Designing a nanobody against a VRR-NUC domain

The target is a VRR-NUC domain-containing protein from Eubacteriales, and the sequence shown may be one domain of it. VRR-NUC domains belong to a family of nuclease-like folds. The binder is a nanobody, a single antibody domain that reaches its target mainly through three loops, CDR1 to CDR3. Structures and binding effects alike are a prediction model's plausible guesses; none of them has been measured.

Target sequence: MTAPATSHKESYYQAKILQWLKRTYPAAFIWKAAAGPYSQGGIPDICAIIDGHFYGFEVKRPEGGRLSKLQELTIQKINAAGGTAAVVSYPADCQRIIEGAIQ
Starting nanobody: DVQLVESGGGLVQAGGSLGLSCAASGTISSVNIMGWYRQAPGKQREMVATSTYNGRTNYADSAKGRFTISRDNAKNTVYLQMNSLKPEDTAVYYCNYLDLLAPRPGADYWGQGTQVTVSS

Co-folded model of the target and the binder:
């Protein structure tokens, strides 16, 4: 699969994933992480609870998106704690991850 | 880069058992999903079983109750125990590795495959 000739801002990819999650998993609890003075840093852009399991999706543009050190460490911590966090660009990436982690 | 080496395939009579293994080497992270896929002649490749690094698993309906995936993270190896084998399980079985920290998490690594043949 080839990437599109033009890429969009990260927010475009976030919106597509969020829309897909809500449509595909209507019973899921889904939210976008917001940074604040008392919030933990590095939290993935889109968080979801699907059938009792936590998912964190760090959304990056398909061309050249870079993971900060804090984002990487947070993804590692979430996975070590029993959740599933990953870097994604498209709804298909999320689908693959959810199917791989469902118990 | 990740390299995958499968072993354990072969010929077995219906009702029998086989164990597959897949060793991963190279740049291995603790944030990955490994699994087994299979492809029978004339059919599309399908998921059989997957396991996250922390041991959460998923199985295709056709595998549930008969197949068990497990991991040895110290050896970066994933296993598939296949019991109660049927002729319809005949396929090439492929190991898959998905790095959850890659910039494009859909970029997978695949093994060369191991043939499993179940005779009636």

Residues are counted sequentially along each chain, not by an antibody numbering scheme. The target site combines a greasy strand, Ala85 to Val88, with helix residues such as Ile75, Gln76, Asn79, Arg96 and Ile97, and a closing loop around Gly100 and Ile102. In the starting model, the binder's CDR3 does much of the work: Leu100 packs against the target's Ala86 and Ile97 and pairs backbone to backbone with Val87, while Asp108 forms a salt bridge with Arg96. CDR2 adds Arg56, which contacts the target's His53. Each round below changes the template, meaning the best design so far.

What happens if CDR3's small Gly106 becomes acidic, Gly106Asp? Predicted binding is essentially unchanged, so the template stays. Gly106 only grazes the target's Asp93, and Asp106 makes no steady contact. Nearby, the binder's Arg104 gains a salt bridge with Asp93, but Tyr37 loses its hydrogen bond to Arg96. The gain and the loss may offset each other.

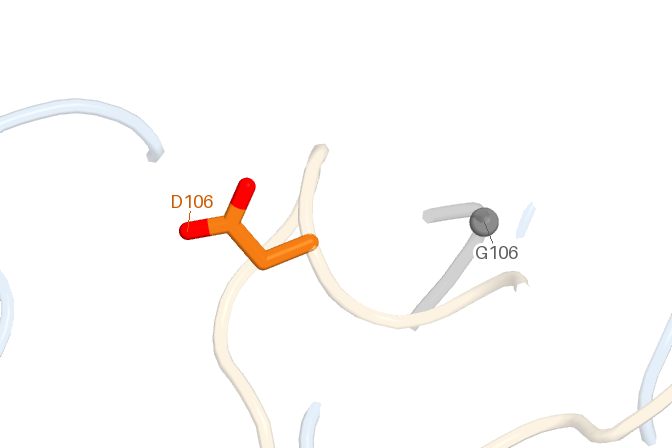
Gly106Asp in close-up, with the old side chain in gray and the new one in orange; target residues would be blue, but none is close enough to be drawn. Only one of the repeated predictions is pictured each time, with dashes for its possible hydrogen bonds; the text goes by what most predictions agree on, which may be fewer bonds.

In CDR2, what does swapping a small polar residue for a greasy one do, as in Thr52Leu? Predicted binding is improved, and Leu52 joins the template. The residue itself explains little: Thr52 brushes Gly100 and Ala101, and Leu52 brushes Asn79. Around it, Arg56 trades His53 for Gly82 and the backbone of Gly83, and Leu101 gains packing on the target's Leu67. Which of these shifts matters is unclear.

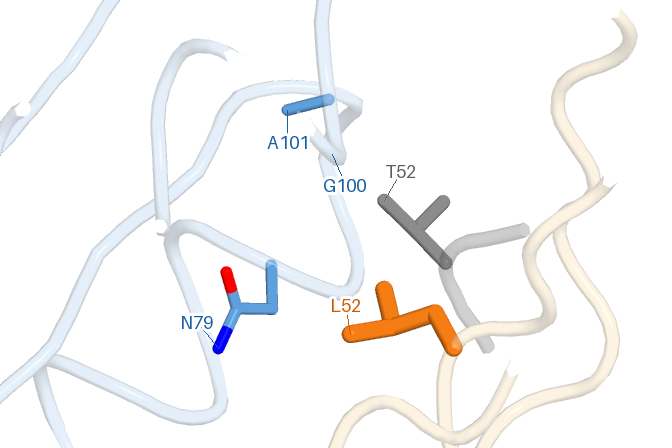
Thr52Leu in close-up, with target residues Asn79, Gly100 and Ala101.

Can the interface accept two new acids, Thr57Asp in CDR2 and Leu100Asp in CDR3? Predicted binding is greatly reduced, and neither mutation is kept. Thr57 barely reaches the target's Gln103, whereas Leu100 packs on Ala86 and pairs with the backbone of Val87. Neither new residue settles into a reliable position. A charge facing greasy Ala86 is a likely problem, though the two mutations are not separated here.

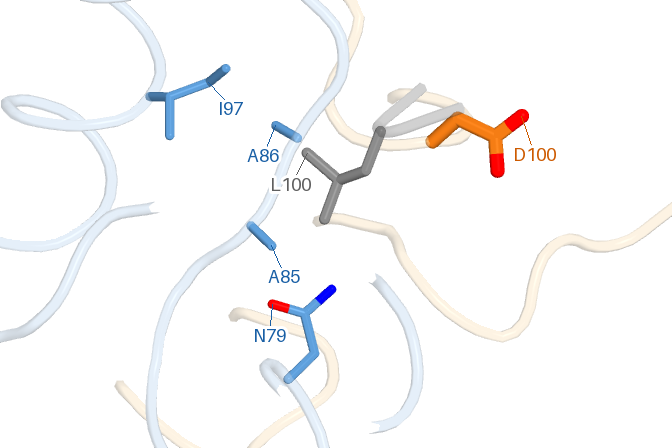
Leu100Asp in close-up, with target residues Asn79, Ala85, Ala86 and Ile97.

Is there room for more bulk in CDR3 with Ala102Leu? Predicted binding is about the same, and the template keeps Ala102. Both the alanine and the larger leucine only skim the target's Val87, so the added greasy surface finds little to cover.

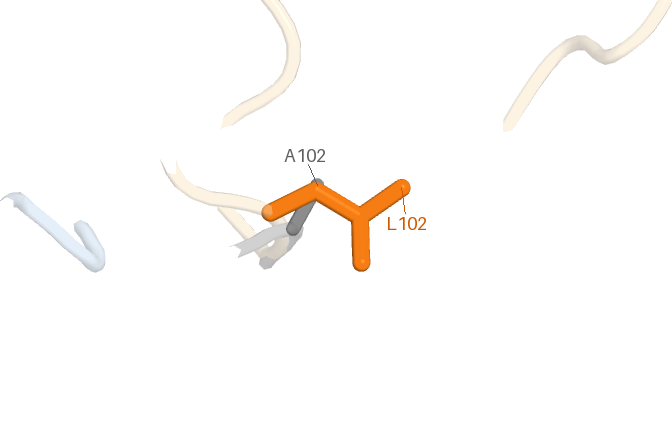
Ala102Leu in close-up, with no target residue close enough to be drawn.

How much does CDR2 depend on its long arginine, if the mutation is Arg56Asn? Predicted binding is reduced, and Arg56 stays. In the template, its side chain hydrogen-bonds to the backbone of Asn79, Gly82 and Gly83 and also to Thr84. Asn56 merely grazes Gly82. Asparagine is polar too, but probably too short to replace that network.

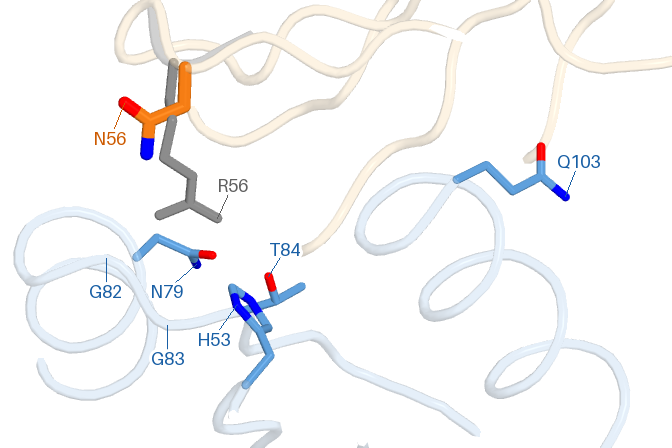
Arg56Asn in close-up, with target residues His53, Asn79, Gly82, Gly83, Thr84 and Gln103.

What if the greasy residue at the heart of CDR3 becomes a rigid one, Leu100Pro? Predicted binding is greatly reduced, and the template is not altered. Leu100 had packed on Ala86 and shared a backbone hydrogen bond with Val87; Pro100 has no dependable placement. Proline is a poor partner for backbone pairing, which may be part of the reason.

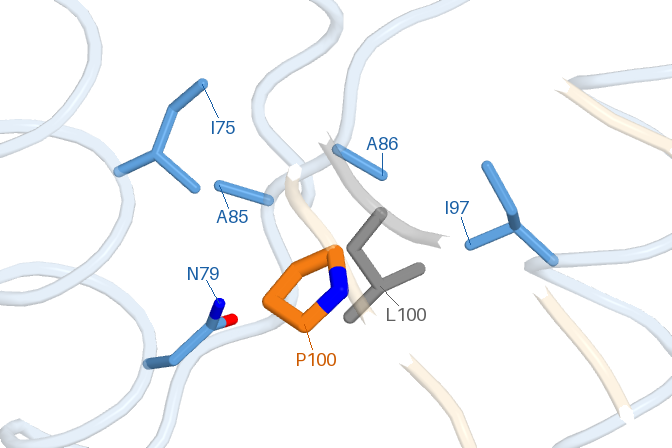
Leu100Pro in close-up, with target residues Ile75, Asn79, Ala85, Ala86 and Ile97.

Does the proline further along CDR3 matter, judging by Pro105Leu? Predicted binding is unchanged, near enough, so Pro105 remains. It only skims the target's Tyr90, and Leu105 holds no steady contact at all. Leu100 does gain packing on Ile97, yet this brings no clear benefit.

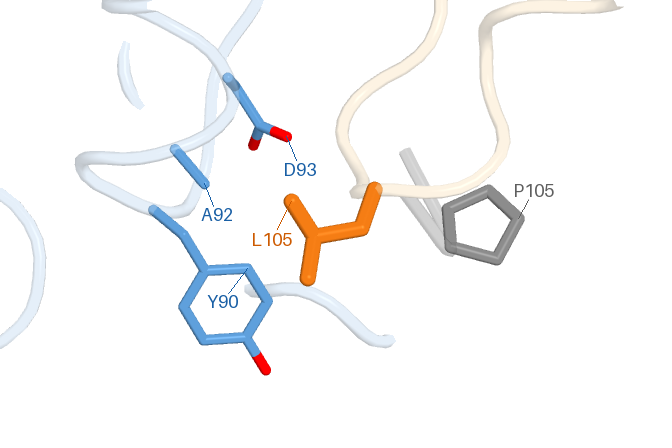
Pro105Leu in close-up, with target residues Tyr90, Ala92 and Asp93.

Would a positive charge fare differently from the earlier negative one, in Gly106Lys? Predicted binding again holds level, and Gly106 is retained. Neither glycine nor lysine touches the target steadily here. Arg104 picks up a salt bridge with Asp93, as it did beside Asp106, and once more the overall prediction does not move.

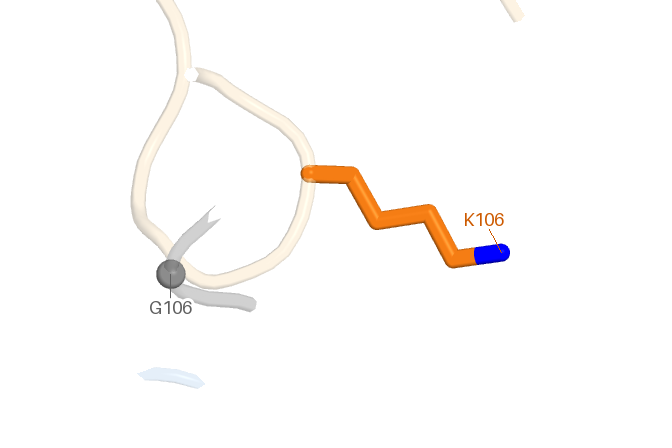
Gly106Lys in close-up, with no target residue close enough to be drawn.

What is left if CDR2's arginine loses its side chain altogether, Arg56Gly? Predicted binding is greatly reduced, a larger drop than with asparagine, and the arginine stays. The hydrogen bonds to Thr84 and to the backbone of Asn79, Gly82 and Gly83 all vanish, and Gly56 has no steady contact. With no side chain, glycine has nothing to reach with.

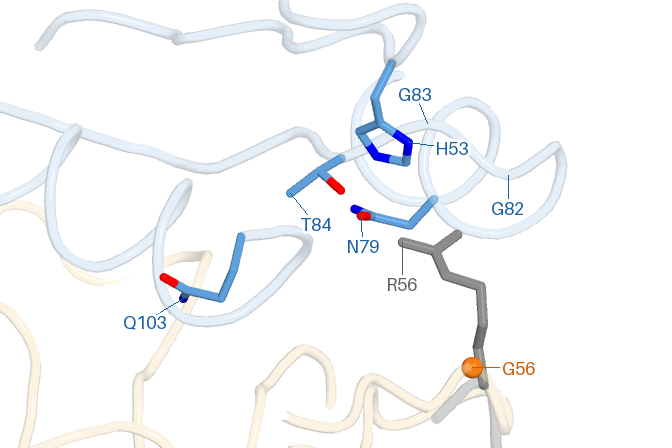
Arg56Gly in close-up, with target residues His53, Asn79, Gly82, Gly83, Thr84 and Gln103.

Can an aromatic ring do more than a greasy chain in CDR3, as in Leu98Tyr? Predicted binding is greatly improved, and Tyr98 enters the template beside Leu52. Leu98 packs on the target's Ile97; Tyr98 covers both Ile97 and Arg96, perhaps because its ring is larger and can sit well against a positive charge. The whole pose also shifts: Tyr37 gains contacts with Gly100 and Ile102, while Thr50 and Arg56 each lose a hydrogen bond.

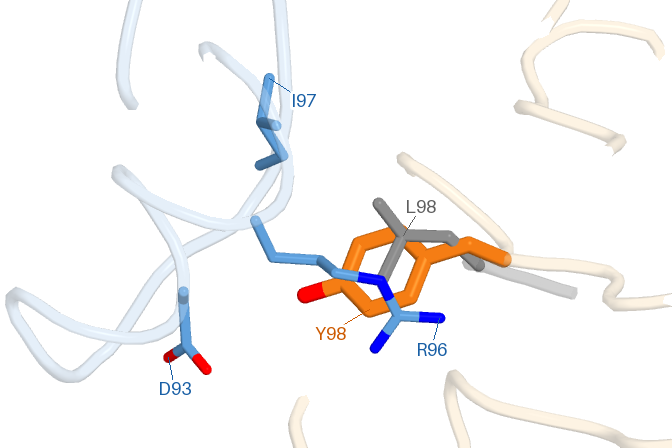
Leu98Tyr in close-up, with target residues Asp93, Arg96 and Ile97.

What does it cost, or gain, to replace a charged CDR3 residue in Arg104Pro? Predicted binding is greatly reduced, and Arg104 is kept. Its salt bridge with Asp93 and its hydrogen bond to the backbone of Val87 disappear, although Pro104 packs on Val87, Val88 and Asp93. The pose shifts, and Tyr37 loses its contacts with Gly100 and Ile102. Losing a charge opposite acidic Asp93 may contribute.

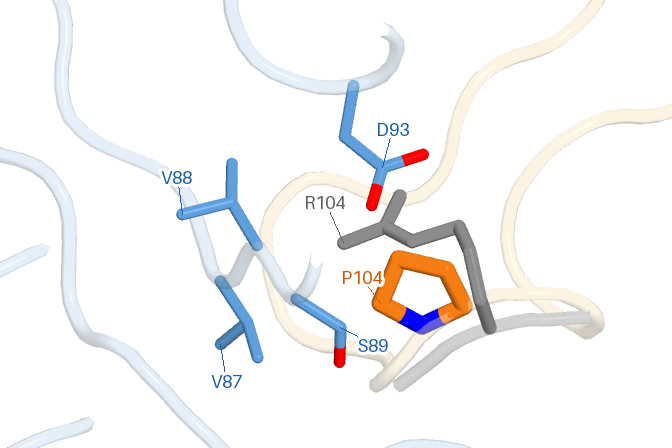
Arg104Pro in close-up, with target residues Val87, Val88, Ser89 and Asp93.

Does Ala102Leu behave the same way now that Tyr98 is present? This time predicted binding is greatly reduced, and Ala102 stays. Both residues still only brush Val87, but Tyr98 loses its packing on Ile97. The extra bulk may disturb its neighbor, a cost that did not show when position 98 was leucine.

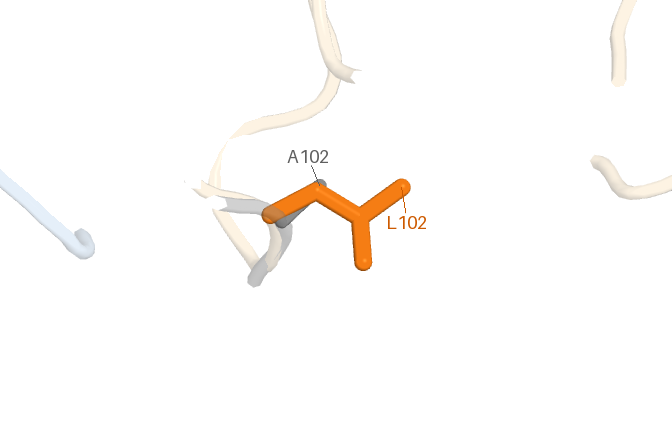
Ala102Leu in close-up, in the template with Tyr98, with no target residue close enough to be drawn.

Can glutamine stand in at two places, Asn54Gln in CDR2 and Tyr98Gln in CDR3? Predicted binding is greatly reduced, and both originals stay. Asn54 had packed on Asn79 and bonded to the backbone of Gly83; Gln54 packs on Ala80 instead. Tyr98 had covered Arg96 and Ile97, which Gln98 only grazes. Losing the aromatic ring is a plausible cause, but the pose shifts and the pair cannot be untangled.

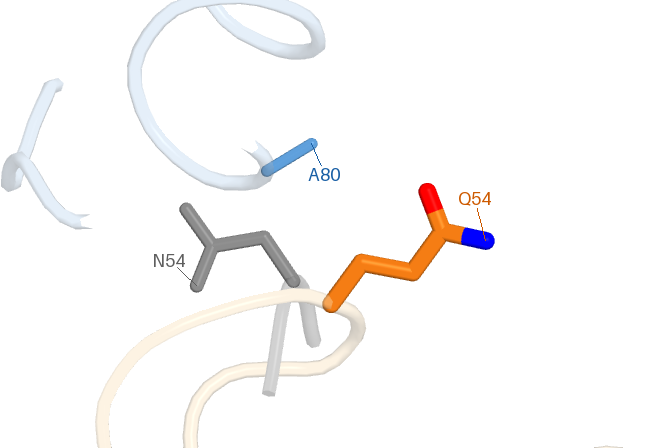
Asn54Gln in close-up, with target residue Ala80.

What if Arg104Pro returns together with Leu52Thr, which restores the starting residue in CDR2? Predicted binding is improved, and both mutations go into the template. Leu52 had packed on Thr84, which Thr52 just brushes. Pro104 again gives up the arginine's polar contacts for packing on Val87, Val88 and Asp93, and Ile33 gains packing on Ile97. Since Arg104Pro did badly alongside Leu52, its effect seems to depend on its surroundings; the contacts do not show why.

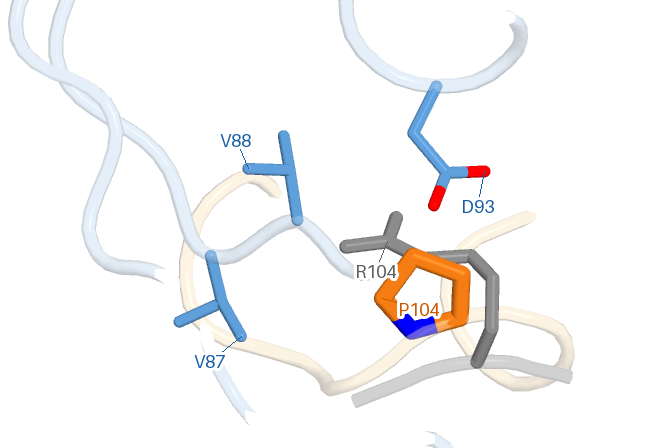
Arg104Pro in close-up, in the round that also carries Leu52Thr, with target residues Val87, Val88 and Asp93.

Could greasier side chains replace two asparagines, Asn54Val in CDR2 and Asn96Trp in CDR3? Predicted binding is greatly reduced, and both asparagines remain. Asn54's hydrogen bond to the backbone of Asn79 gives way to packing on Ala80. Asn96's hydrogen bond to Arg96 gives way to packing on that same residue, and Tyr37 loses its own bond there. Lost polar partners are a likely factor, with the blame unassigned between the two.

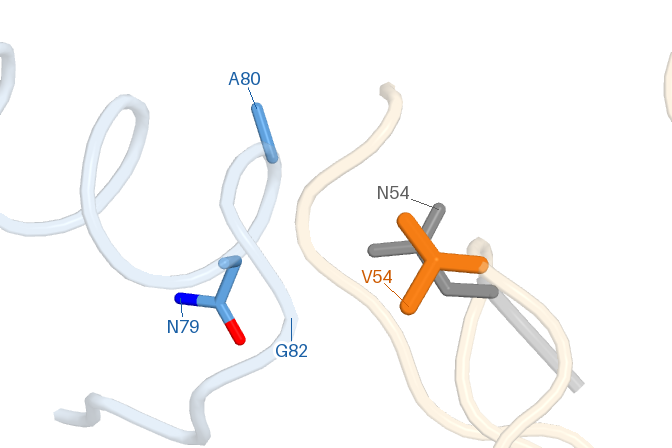
Asn54Val in close-up, with target residues Asn79, Ala80 and Gly82.

Is a short polar side chain enough in CDR2, given Arg56Ser? Predicted binding is greatly reduced, so the arginine stays. In this template Arg56 packs on His53 and hydrogen-bonds to it; Ser56 packs on Ile102 instead. Serine is probably too small to reach as arginine does. Ile33 also loses Ile97, and Tyr37 loses Gly100.

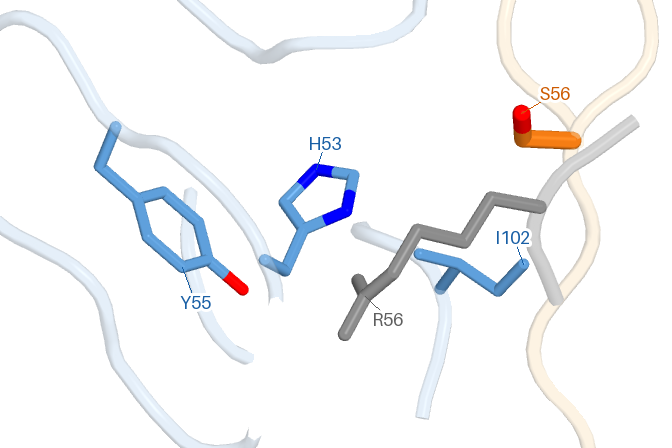
Arg56Ser in close-up, with target residues His53, Tyr55 and Ile102.

How do a charged chain and a smaller greasy one perform in CDR3, as Tyr98Lys with Pro104Val? Predicted binding is greatly reduced, and the template is untouched. Lys98 still packs on Arg96 and Ile97, but it sets a positive charge beside another, which may be unfavorable. Val104 loses the proline's contacts with Val87, Val88 and Asp93. The pose shifts as well, and the two effects cannot be told apart.

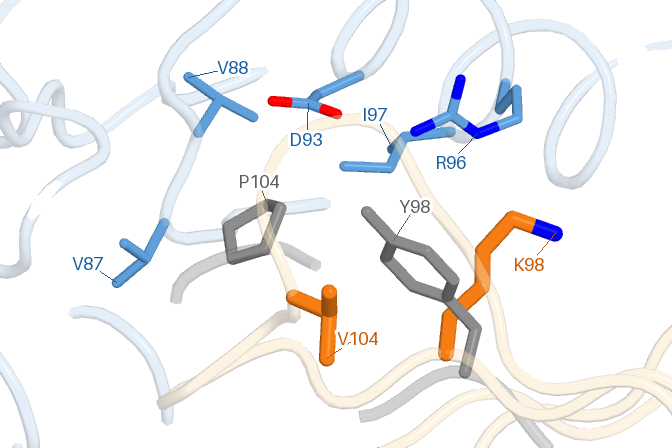
Tyr98Lys and Pro104Val in close-up, with target residues Val87, Val88, Asp93, Arg96 and Ile97.

Would CDR1 gain from a polar residue, Val31Gln? Predicted binding is greatly reduced, and Val31 is kept. That is surprising from the local contacts: Gln31 still packs on Gln76 and adds a hydrogen bond to Asn79. Elsewhere, Ile33 loses Ile97 and Trp110 loses Ile102, but why this should follow is not clear.

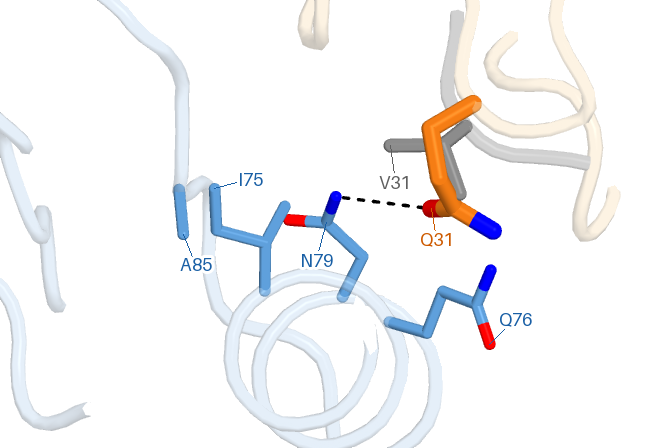
Val31Gln in close-up, with target residues Ile75, Gln76, Asn79 and Ala85.

The best design overall is therefore the template that came out of the round pairing Leu52Thr with Arg104Pro. It differs from the start at only two positions, Tyr98 and Pro104, and its predicted binding is greatly improved over the start.

Final nanobody: DVQLVESGGGLVQAGGSLGLSCAASGTISSVNIMGWYRQAPGKQREMVATSTYNGRTNYADSAKGRFTISRDNAKNTVYLQMNSLKPEDTAVYYCNYYDLLAPPPGADYWGQGTQVTVSS

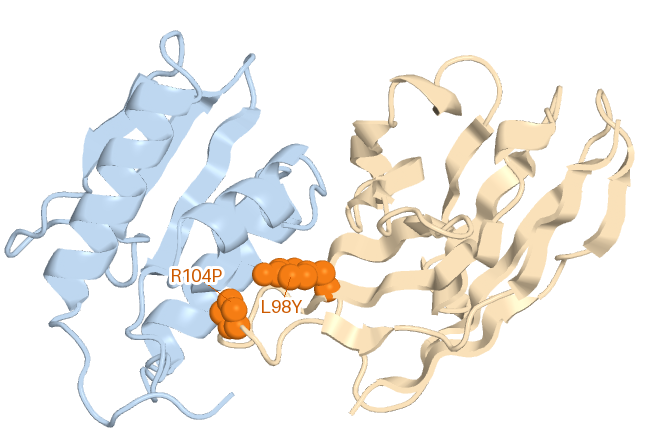
The whole final complex, with the target in pale blue, the binder in pale orange, and the side chains that differ from the start as orange spheres.

What, then, does this target want from a binder? The predictions favor an aromatic residue at position 98, where tyrosine covers Arg96 and Ile97. Leucine does less well there, and glutamine and lysine appear only in poorer designs that carry a second mutation. Position 100 calls for a greasy side chain that packs on Ala86 while its backbone pairs with Val87; proline fails there, and aspartate fails in a paired test. Position 56 wants arginine's length and polarity, since asparagine, serine and glycine all lower the prediction.

Asparagine at 54 and 96 looks worth keeping for its hydrogen bonds, though neither was tested alone. Asp108 forms a salt bridge with Arg96 and was never varied. Valine suits position 31 better than glutamine does, for reasons the contacts leave open. Position 102 is best kept small once Tyr98 is in place. Position 104 depends on context: proline goes with a better prediction beside Thr52 and a much worse one beside Leu52, so neither position should be judged alone. Positions 105 and 106 tolerated change, but only in templates that still had Leu98.

Above all, the predictions advise against putting charge or a backbone-disrupting residue at the greasy center of CDR3, shortening Arg56, or crowding Tyr98.